Engineer: The target is a DUF3859 domain-containing protein from a Betaproteobacteria bacterium: MIRAIAFALGVLLAAVPYRAQAGKLDRVVEQIGPYKLGTSYEVMKNLAGFSLDKDRSHPEQGIVTAKIIDKRIANTRTIQRFTFRQGQLMRVSIIFHPPQQWTEEAVKGWLLSQWGDPGPKEKFEDELRYIWKMKTTLGVVRPADGGRWMASVTLNN

The starting design is an 84-residue minibinder: SPEEDMLEVLEEFRKGKGSENSAELLVADAKSLVEMYKNGEGDAAEIKKLLDQAIEILSKSKDKAIKAKAEEVAEVKKELEAAQ

Here is the predicted structure of the unmutated complex.
Amino acid sequence: MIRAIAFALGVLLAAVPYRAQAGKLDRVVEQIGPYKLGTSYEVMKNLAGFSLDKDRSHPEQGIVTAKIIDKRIANTRTIQRFTFRQGQLMRVSIIFHPPQQWTEEAVKGWLLSQWGDPGPKEKFEDELRYIWKMKTTLGVVRPADGGRWMASVTLNN
Amino acid sequence: SPEEDMLEVLEEFRKGKGSENSAELLVADAKSLVEMYKNGEGDAAEIKKLLDQAIEILSKSKDKAIKAKAEEVAEVKKELEAAQ
Repeated sequence: MIRAIAFALGVLLAAVPYRAQAGKLDRVVEQIGPYKLGTSYEVMKNLAGFSLDKDRSHPEQGIVTAKIIDKRIANTRTIQRFTFRQGQLMRVSIIFHPPQQWTEEAVKGWLLSQWGDPGPKEKFEDELRYIWKMKTTLGVVRPADGGRWMASVTLNN
Repeated sequence: SPEEDMLEVLEEFRKGKGSENSAELLVADAKSLVEMYKNGEGDAAEIKKLLDQAIEILSKSKDKAIKAKAEEVAEVKKELEAAQ
């Protein structure tokens, strides 16, 4: 009932019947921290510290990337990036600092309550990574610059 | 980094889970890598390797919209070559 309680808050805001709850839960990773995939750019652009990442924005393609450097997630500093397609949030990444505290395992641990257990690491290129394979989304713990670790979630529909 | 973003999306295609949104992300990440290269960041040979992988994977798709994205990545590759 734990994730189902947070889920039930979302489900009491939305219908439970879309969840085929018999047997395996159809994990729907639509959110990371306070951010929900599909949220409009127009809503998110008003967040404190939200700024355009011009080098990663390609308006001719309908792609806008933004960032928030000011972060208070899990009582630590984070760098957050958001990719919007046609004005809808489709990718979020959160880089945690410092790397001595926010190891790969610590980032995975932060995601356990949100995304559930990914199981053992899976092969990714020449490395092993934690991967959450969901119906329409992909969640990953992966390396970032400076020895840091990143949680990333991407809409893949 | 856009390099890691591309690798992540390429892996989805290799697993047979690529989508039109995934292909759009590949194009966007490719463009970002080339913009970073123009600004003095990254290695052209490593970027070309990623672009070639993306072109190959996208061009094999039976989805016409996804397959067309291979041409967009090919244009990005030409832009990289022109910036060298």

Where does it sit?

Analyst: Two helices and their connecting loop lie across the target's strands and loops, meeting Arg85, Arg91 and Arg142 and the nonpolar Ile63, Met90, Phe124 and Leu138. All structures and binding effects here are computed, not measured. Residues we mention below position 50 are the binder's; higher ones are the target's. The best design so far is the reference.

Engineer: What does Pro2Ser+Glu24Arg do?

Analyst: Predicted binding is much weaker, with no reliable pose. Pro2 rested against target Arg56, while Glu24 hydrogen-bonded to Gln61 and paired with Arg85. Arginine there plausibly turns attraction into repulsion.

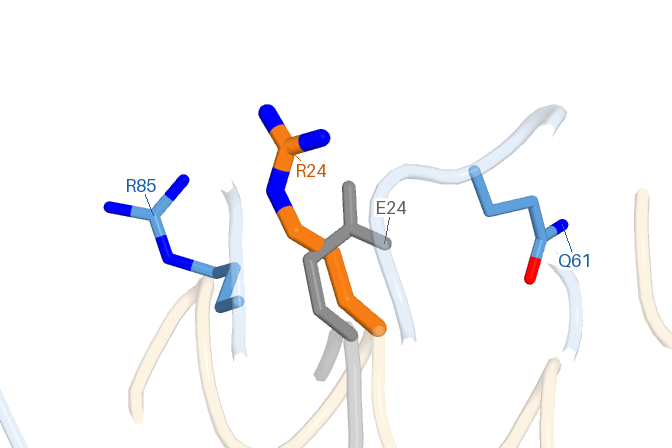
Glu24Arg near Gln61 and Arg85, with the old side chain gray, the new one orange and target residues blue. Dashes in these pictures mark polar contacts in a single prediction; the discussion ignores those that don't recur across predictions.

Engineer: And Glu8Ser+Asn21Lys?

Analyst: It is expected to be a far weaker binder, without a settled placement. Serine is probably too short to replace Glu8 against Phe124, Leu138 and Arg142. Lysine brings positive charge where Asn21 hydrogen-bonded to Arg85 and Asn157.

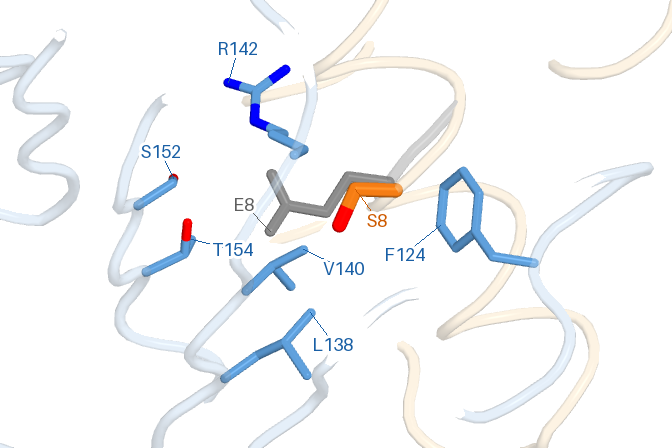
Glu8Ser overlaid on the reference pose, near Phe124, Leu138 and Arg142.

Engineer: How about Glu4Asp+Lys31Leu?

Analyst: The modelled interaction gets much weaker, and the pose is uncertain. Aspartate shortens the side chain that reached Arg129. Leucine cannot reproduce Lys31's salt bridge to Glu60 or hydrogen bond to Gln61.

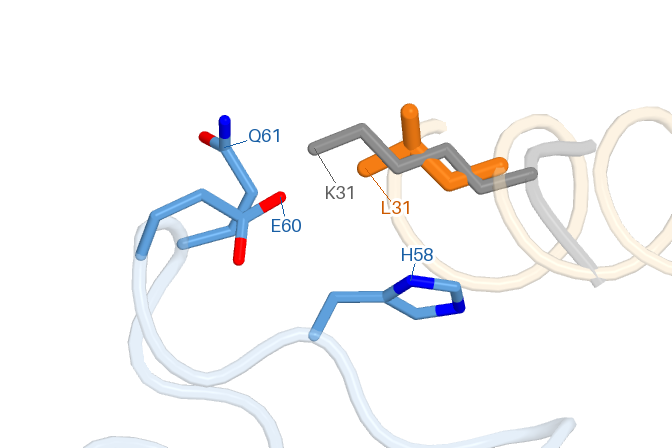
Lys31Leu beside His58, Glu60 and Gln61.

Engineer: What about Glu12Arg+Lys15Glu+Glu35Gln?

Analyst: Predicted binding is greatly improved, and this becomes the reference. In the first helix, Arg12 keeps the Leu138 contact and adds hydrogen bonds to the backbone of Met134 and Thr137. Glu15 replaces a like-charge encounter with target Lys133 by a salt bridge. In the second helix, neutral Gln35 settles against Asp55, which glutamate only grazed. Better charge matching may help, though no substitution is isolated.

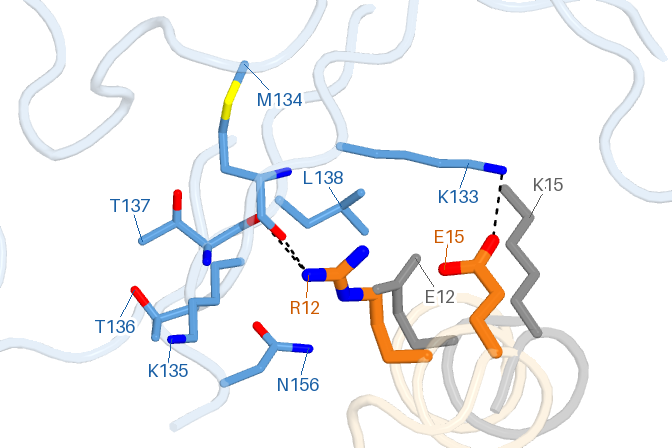
Glu12Arg and Lys15Glu near Lys133, Met134, Thr137 and Leu138.

Engineer: What happens with Glu24Asp+Val27Glu?

Analyst: It is predicted to destabilize the complex severely, leaving no dependable pose. Aspartate has less reach toward Arg85, and glutamate puts a charge where Val27 lay against Gln61. Either could matter.

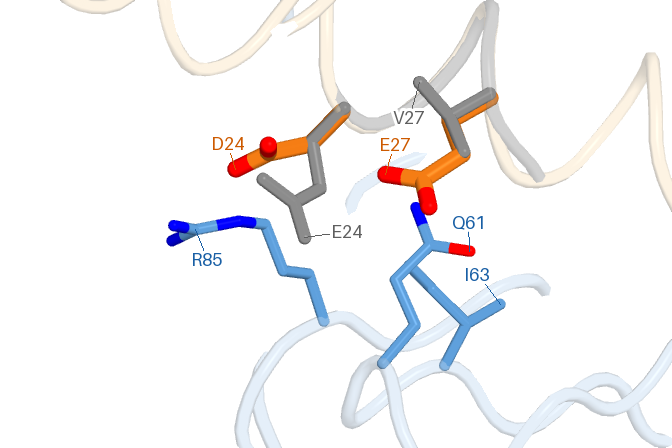
Glu24Asp and Val27Glu overlaid on the reference pose, near Gln61, Ile63 and Arg85.

Engineer: And Pro2Gln+Leu25Asn?

Analyst: Predicted binding is sharply reduced, with no clear placement. Pro2 touched Arg56, but Leu25 only brushed the target, so contacts explain little. Asparagine's poor helix propensity might contribute.

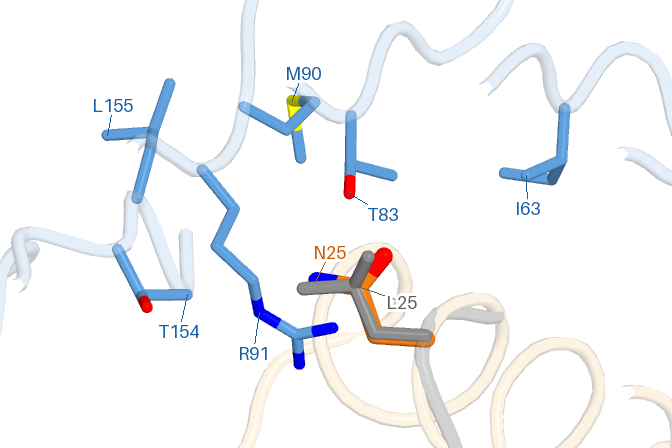
Leu25Asn overlaid on the reference pose, near Thr83, Arg91, Thr154 and Leu155.

Engineer: What does Asp5Lys+Glu15Leu+Ser32Val+Met36Glu give?

Analyst: A much weaker modelled interaction and no trustworthy pose. Lysine reverses the charge that paired with Arg91 and Arg142, a likely penalty. Leucine cannot bridge to Lys133, nor can valine's side chain hydrogen-bond to His58. Met36 was peripheral.

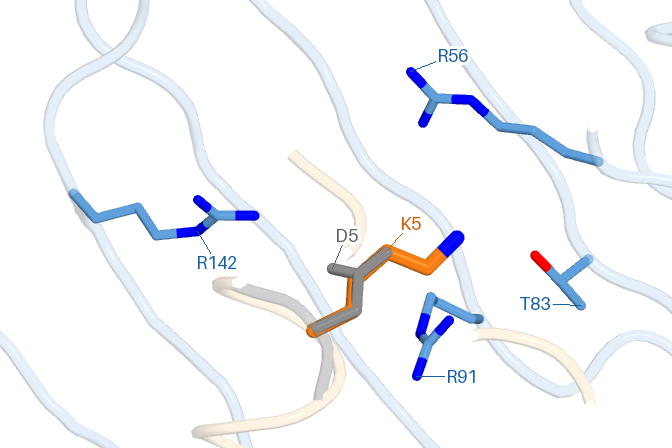
Asp5Lys overlaid on the reference pose, near Arg91 and Arg142.

Engineer: How does Glu4Ser+Leu25Gln+Ala28Gly fare?

Analyst: Predicted binding is far weaker, and the placement is unresolved. Serine gives up salt bridges to Arg129 and Arg142, position 25 turns polar, and glycine removes the methyl group against Ile63. Glycine may also loosen the helix.

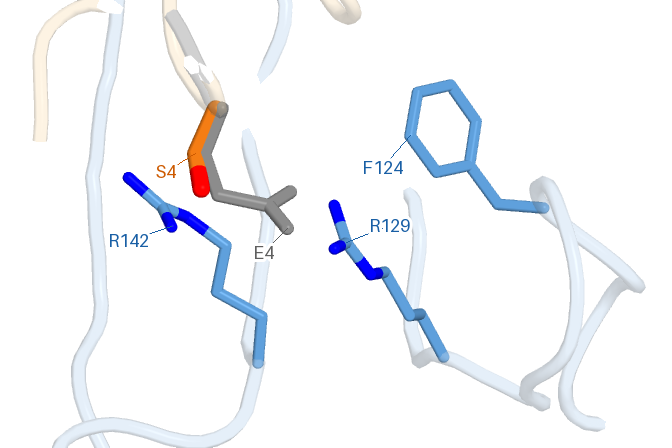
Glu4Ser overlaid on the reference pose, near Phe124, Arg129 and Arg142.

Engineer: And Glu4Asp+Asn21Lys+Gln35Ala?

Analyst: This is expected to be a much weaker binder, again lacking a reliable pose. Position 4 shortens and alanine trims the side chain touching Asp55. Both designs with Lys21 suffer, suggesting that a long cation fits badly beside Arg85, though neither isolates it.

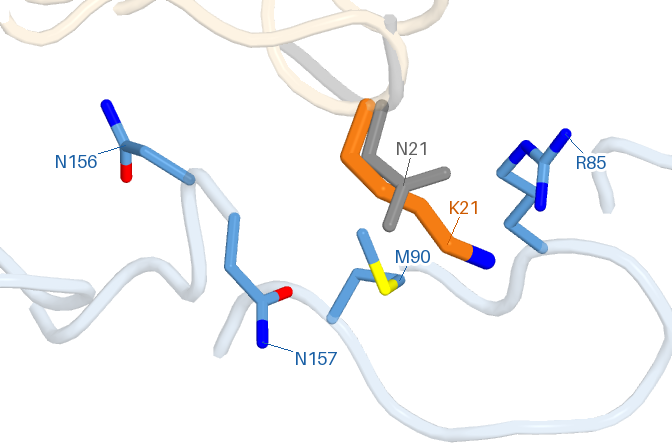
Asn21Lys overlaid on the reference pose, near Arg85, Met90 and Asn157.

Engineer: What about Glu4Arg+Glu8Arg+Arg12Lys+Ser32His?

Analyst: The modelled interaction gets far weaker, and the binder shifts position. Salt bridges to Arg129 and Arg142 vanish, plausibly because arginines now face arginines. Arg8 merely skims Pro99, Lys12 leaves Leu138, and His32 grazes Asp70, away from Ser32's partners Arg56 and His58.

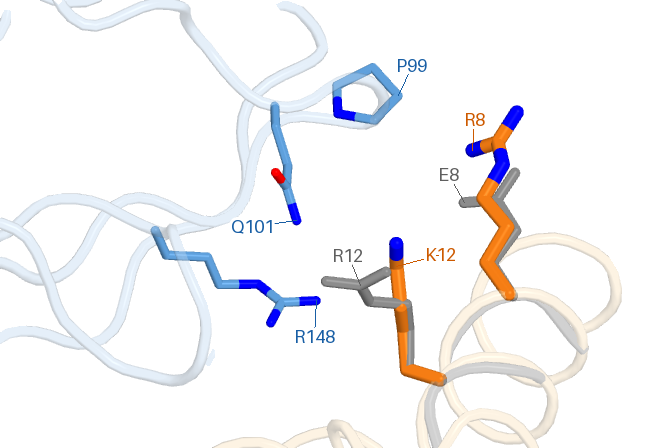
Arg12Lys and Glu8Arg near Pro99, Gln101 and Arg148, with the old binder overlaid on the new pose.

Engineer: And Glu11Lys+Glu24Asn+Leu25Arg+Val27Thr?

Analyst: Predicted binding is greatly reduced, with no settled pose. Glu11 lay against Phe124 and Val27 against Gln61. Losing the acid beside Arg85 while adding arginine near Arg91 probably makes the binder too positive here.

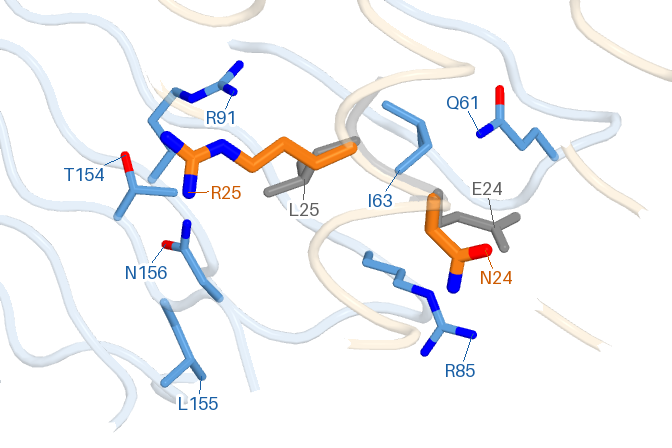
Leu25Arg and Glu24Asn overlaid on the reference pose, near Gln61, Arg85 and Arg91.

Engineer: What does Arg12His+Asp29Pro do?

Analyst: It is predicted to destabilize the complex greatly, leaving the placement uncertain. Histidine lacks arginine's reach toward Met134 and Thr137. Proline removes the salt bridge to Arg91 and tends to break helices, making it the likelier cause.

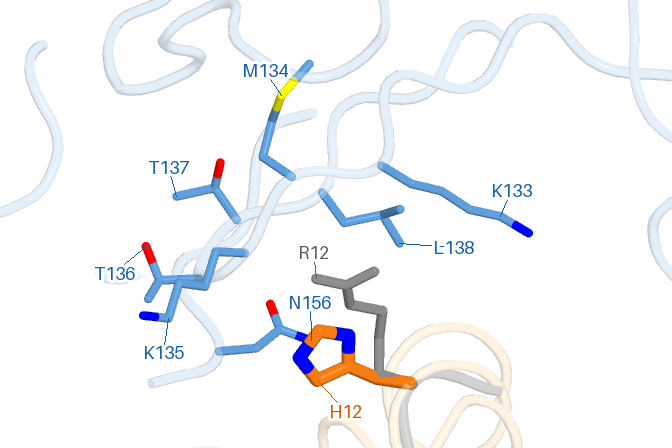
Arg12His overlaid on the reference pose, near Met134, Thr137 and Leu138.

Engineer: How about Asp5Tyr+Arg12Ile+Ala28Thr+Lys31Thr?

Analyst: Predicted binding is much weaker, with no dependable pose. Tyrosine removes the acid between Arg91 and Arg142, and isoleucine cannot make Arg12's hydrogen bonds. Branched threonines may strain the helix where it met Ile63, His58 and Gln61.

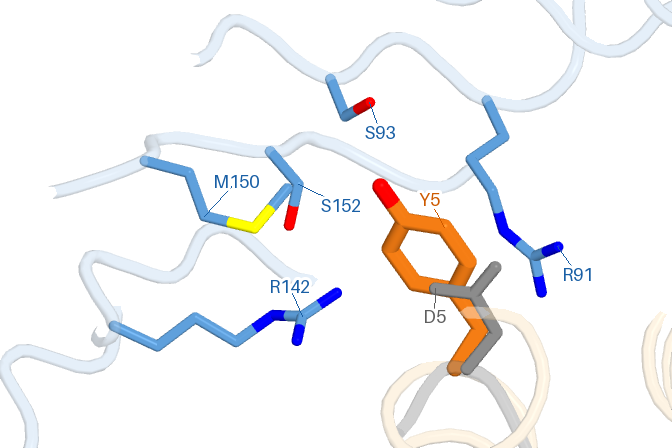
Asp5Tyr overlaid on the reference pose, near Arg91, Arg142 and Met150.

Engineer: And Lys17Arg+Glu24Trp?

Analyst: It is expected to be a stronger binder and becomes the reference. In the loop, Lys17 hardly met the target; Arg17 lies against Lys133 and forms hydrogen bonds with Met134's backbone and Asn156. Trp24 covers Ile63, Thr83 and Arg85, while binder Glu20 takes over the Arg85 salt bridge. Position 24 apparently needs no acid when a broad ring covers this patch and a neighbor supplies the charge.

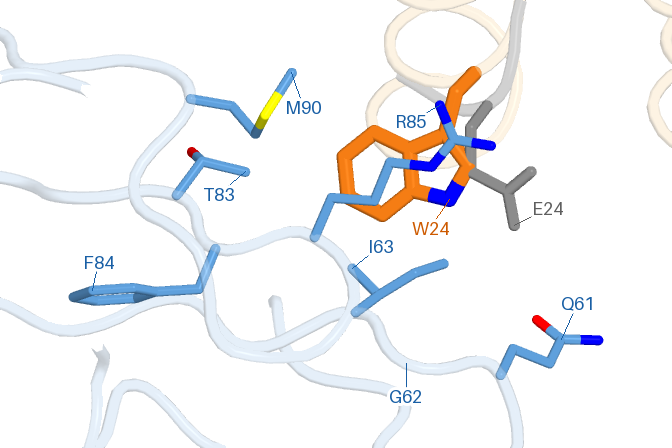
Glu24Trp near Ile63, Thr83, Arg85 and Met90.

Engineer: What about Glu4Lys+Arg12His+Ser19Thr+Asn21Ser?

Analyst: The modelled interaction gets stronger, so these substitutions carry forward too. Thr19 keeps its hydrogen bond to Asn156 and adds one to Asn157's backbone. Ser21 gives up Arg85 and Met90 but bonds to the backbone of Leu155 and Asn157. Trp24 and Leu25 now contact Met90, perhaps because serine leaves room. Lys4 loses the Arg129 salt bridge and His12 retains Leu138. Both are tolerated in this combination, pointing toward Pro29 as the earlier problem with Arg12His.

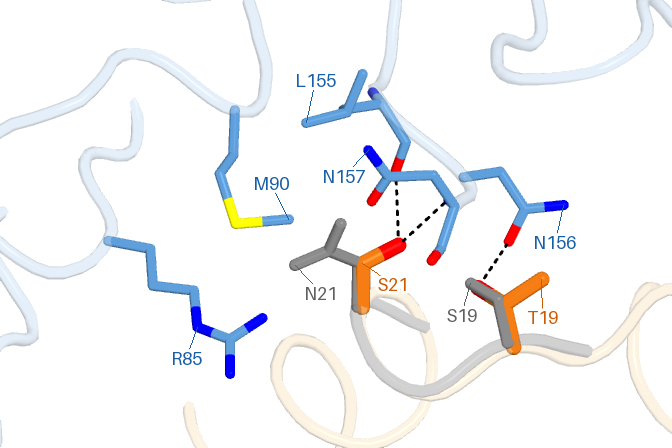
Asn21Ser and Ser19Thr near Met90, Leu155, Asn156 and Asn157.

Engineer: How does Leu7Ile+Glu8Asp+Arg17Leu+Ser32Gln fare?

Analyst: Predicted binding is sharply reduced, without a reliable pose. Aspartate may be too short to span Phe124 and Arg142 as Glu8 does. Leucine replaces the arginine against Lys133, and glutamine adds bulk beside Arg56. Leu7 made little contact.

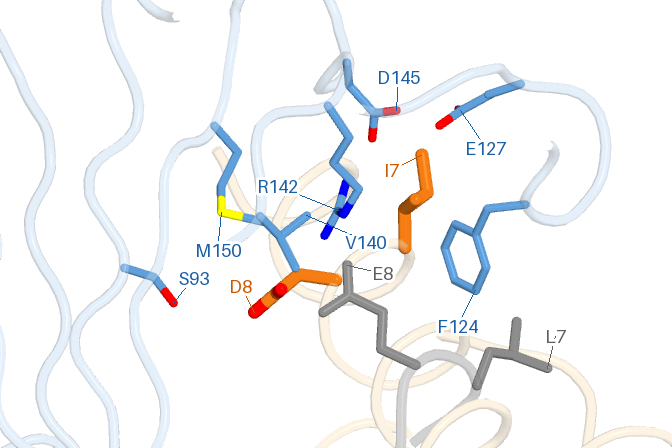
Glu8Asp and Leu7Ile overlaid on the reference pose, near Phe124 and Arg142.

Engineer: And Glu15Lys+Ser32Ala?

Analyst: Predicted binding is far weaker, and the placement is unclear. Contacts hardly explain it: Glu15 has no persistent partner in this reference, and Ser32 simply rests against Arg56. Restoring positive charge near Lys133 is one possibility.

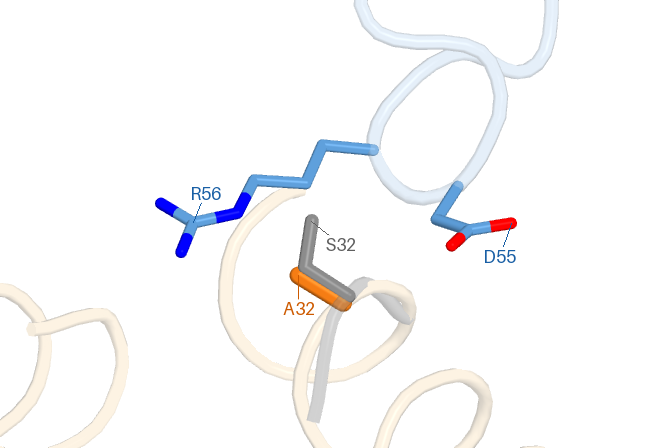
Ser32Ala overlaid on the reference pose, near Asp55 and Arg56.

Engineer: What does Glu8Gln+Glu15Thr+Trp24Tyr+Ala28Lys give?

Analyst: It is predicted to destabilize the complex greatly, and the binder relocates. Gln8 loses Phe124 and Arg142, while position 15 remains without a partner. Tyr24 leaves the tryptophan's patch for Lys67 and Ile69, and Lys28 pairs with Asp70. Lysine may not fit where alanine met Ile63.

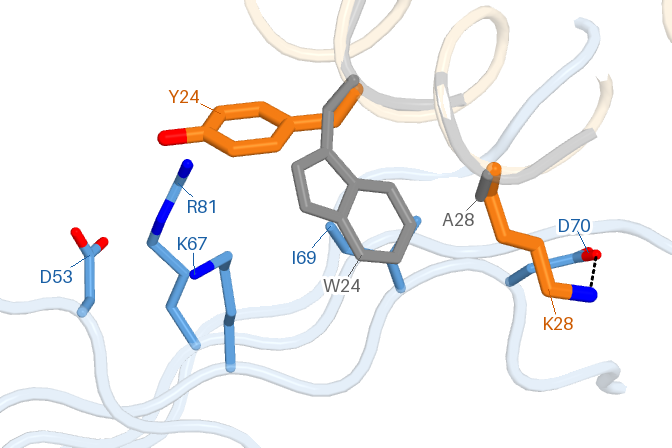
Trp24Tyr and Ala28Lys near Lys67, Ile69 and Asp70, with the old binder overlaid on the new pose.

Engineer: Which design is best overall?

Analyst: The one carrying Glu4Lys+Glu12His+Lys15Glu+Lys17Arg+Ser19Thr+Asn21Ser+Glu24Trp+Glu35Gln. It has a confidently modelled interface and is expected to be a much stronger binder than the start: SPEKDMLEVLEHFREGRGTESSAWLLVADAKSLVQMYKNGEGDAAEIKKLLDQAIEILSKSKDKAIKAKAEEVAEVKKELEAAQ

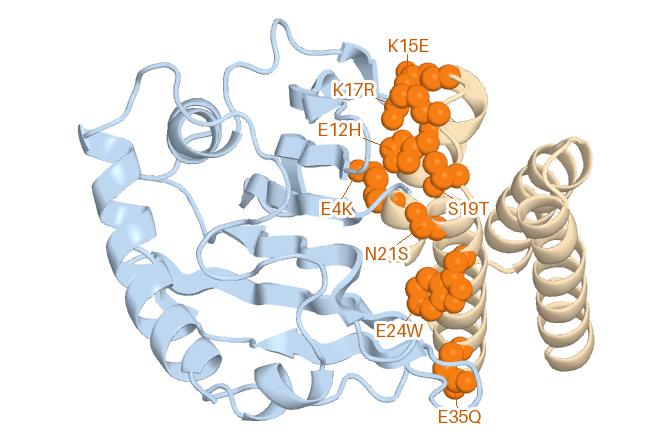
The final complex, with the target pale blue, the binder pale orange and side chains that differ from the start as orange spheres.

Engineer: What does this target want from a binder?

Analyst: The predictions favor acids facing its arginines: Asp5 and Asp29 at Arg91, Glu20 at Arg85, and Glu8 at Arg142, long enough to touch Phe124 too. They favor a broad aromatic at 24 over Ile63, Thr83, Arg85 and Met90, flanked by nonpolar Leu25 and small Ala28. Small hydroxyl side chains at 19, 21 and 22 suit the stretch from Leu155 to Asn157. At the edges, His12 meets Leu138, Arg17 meets Lys133, Lys31 meets Gln61, Ser32 meets Arg56 and Gln35 meets Asp55.

They disfavor positive charge at 5, 8, 15, 21, 24 and 25, shortening or neutralizing Glu8, and proline or glycine within the second helix. Every design changes several positions at once, so these preferences remain inferences.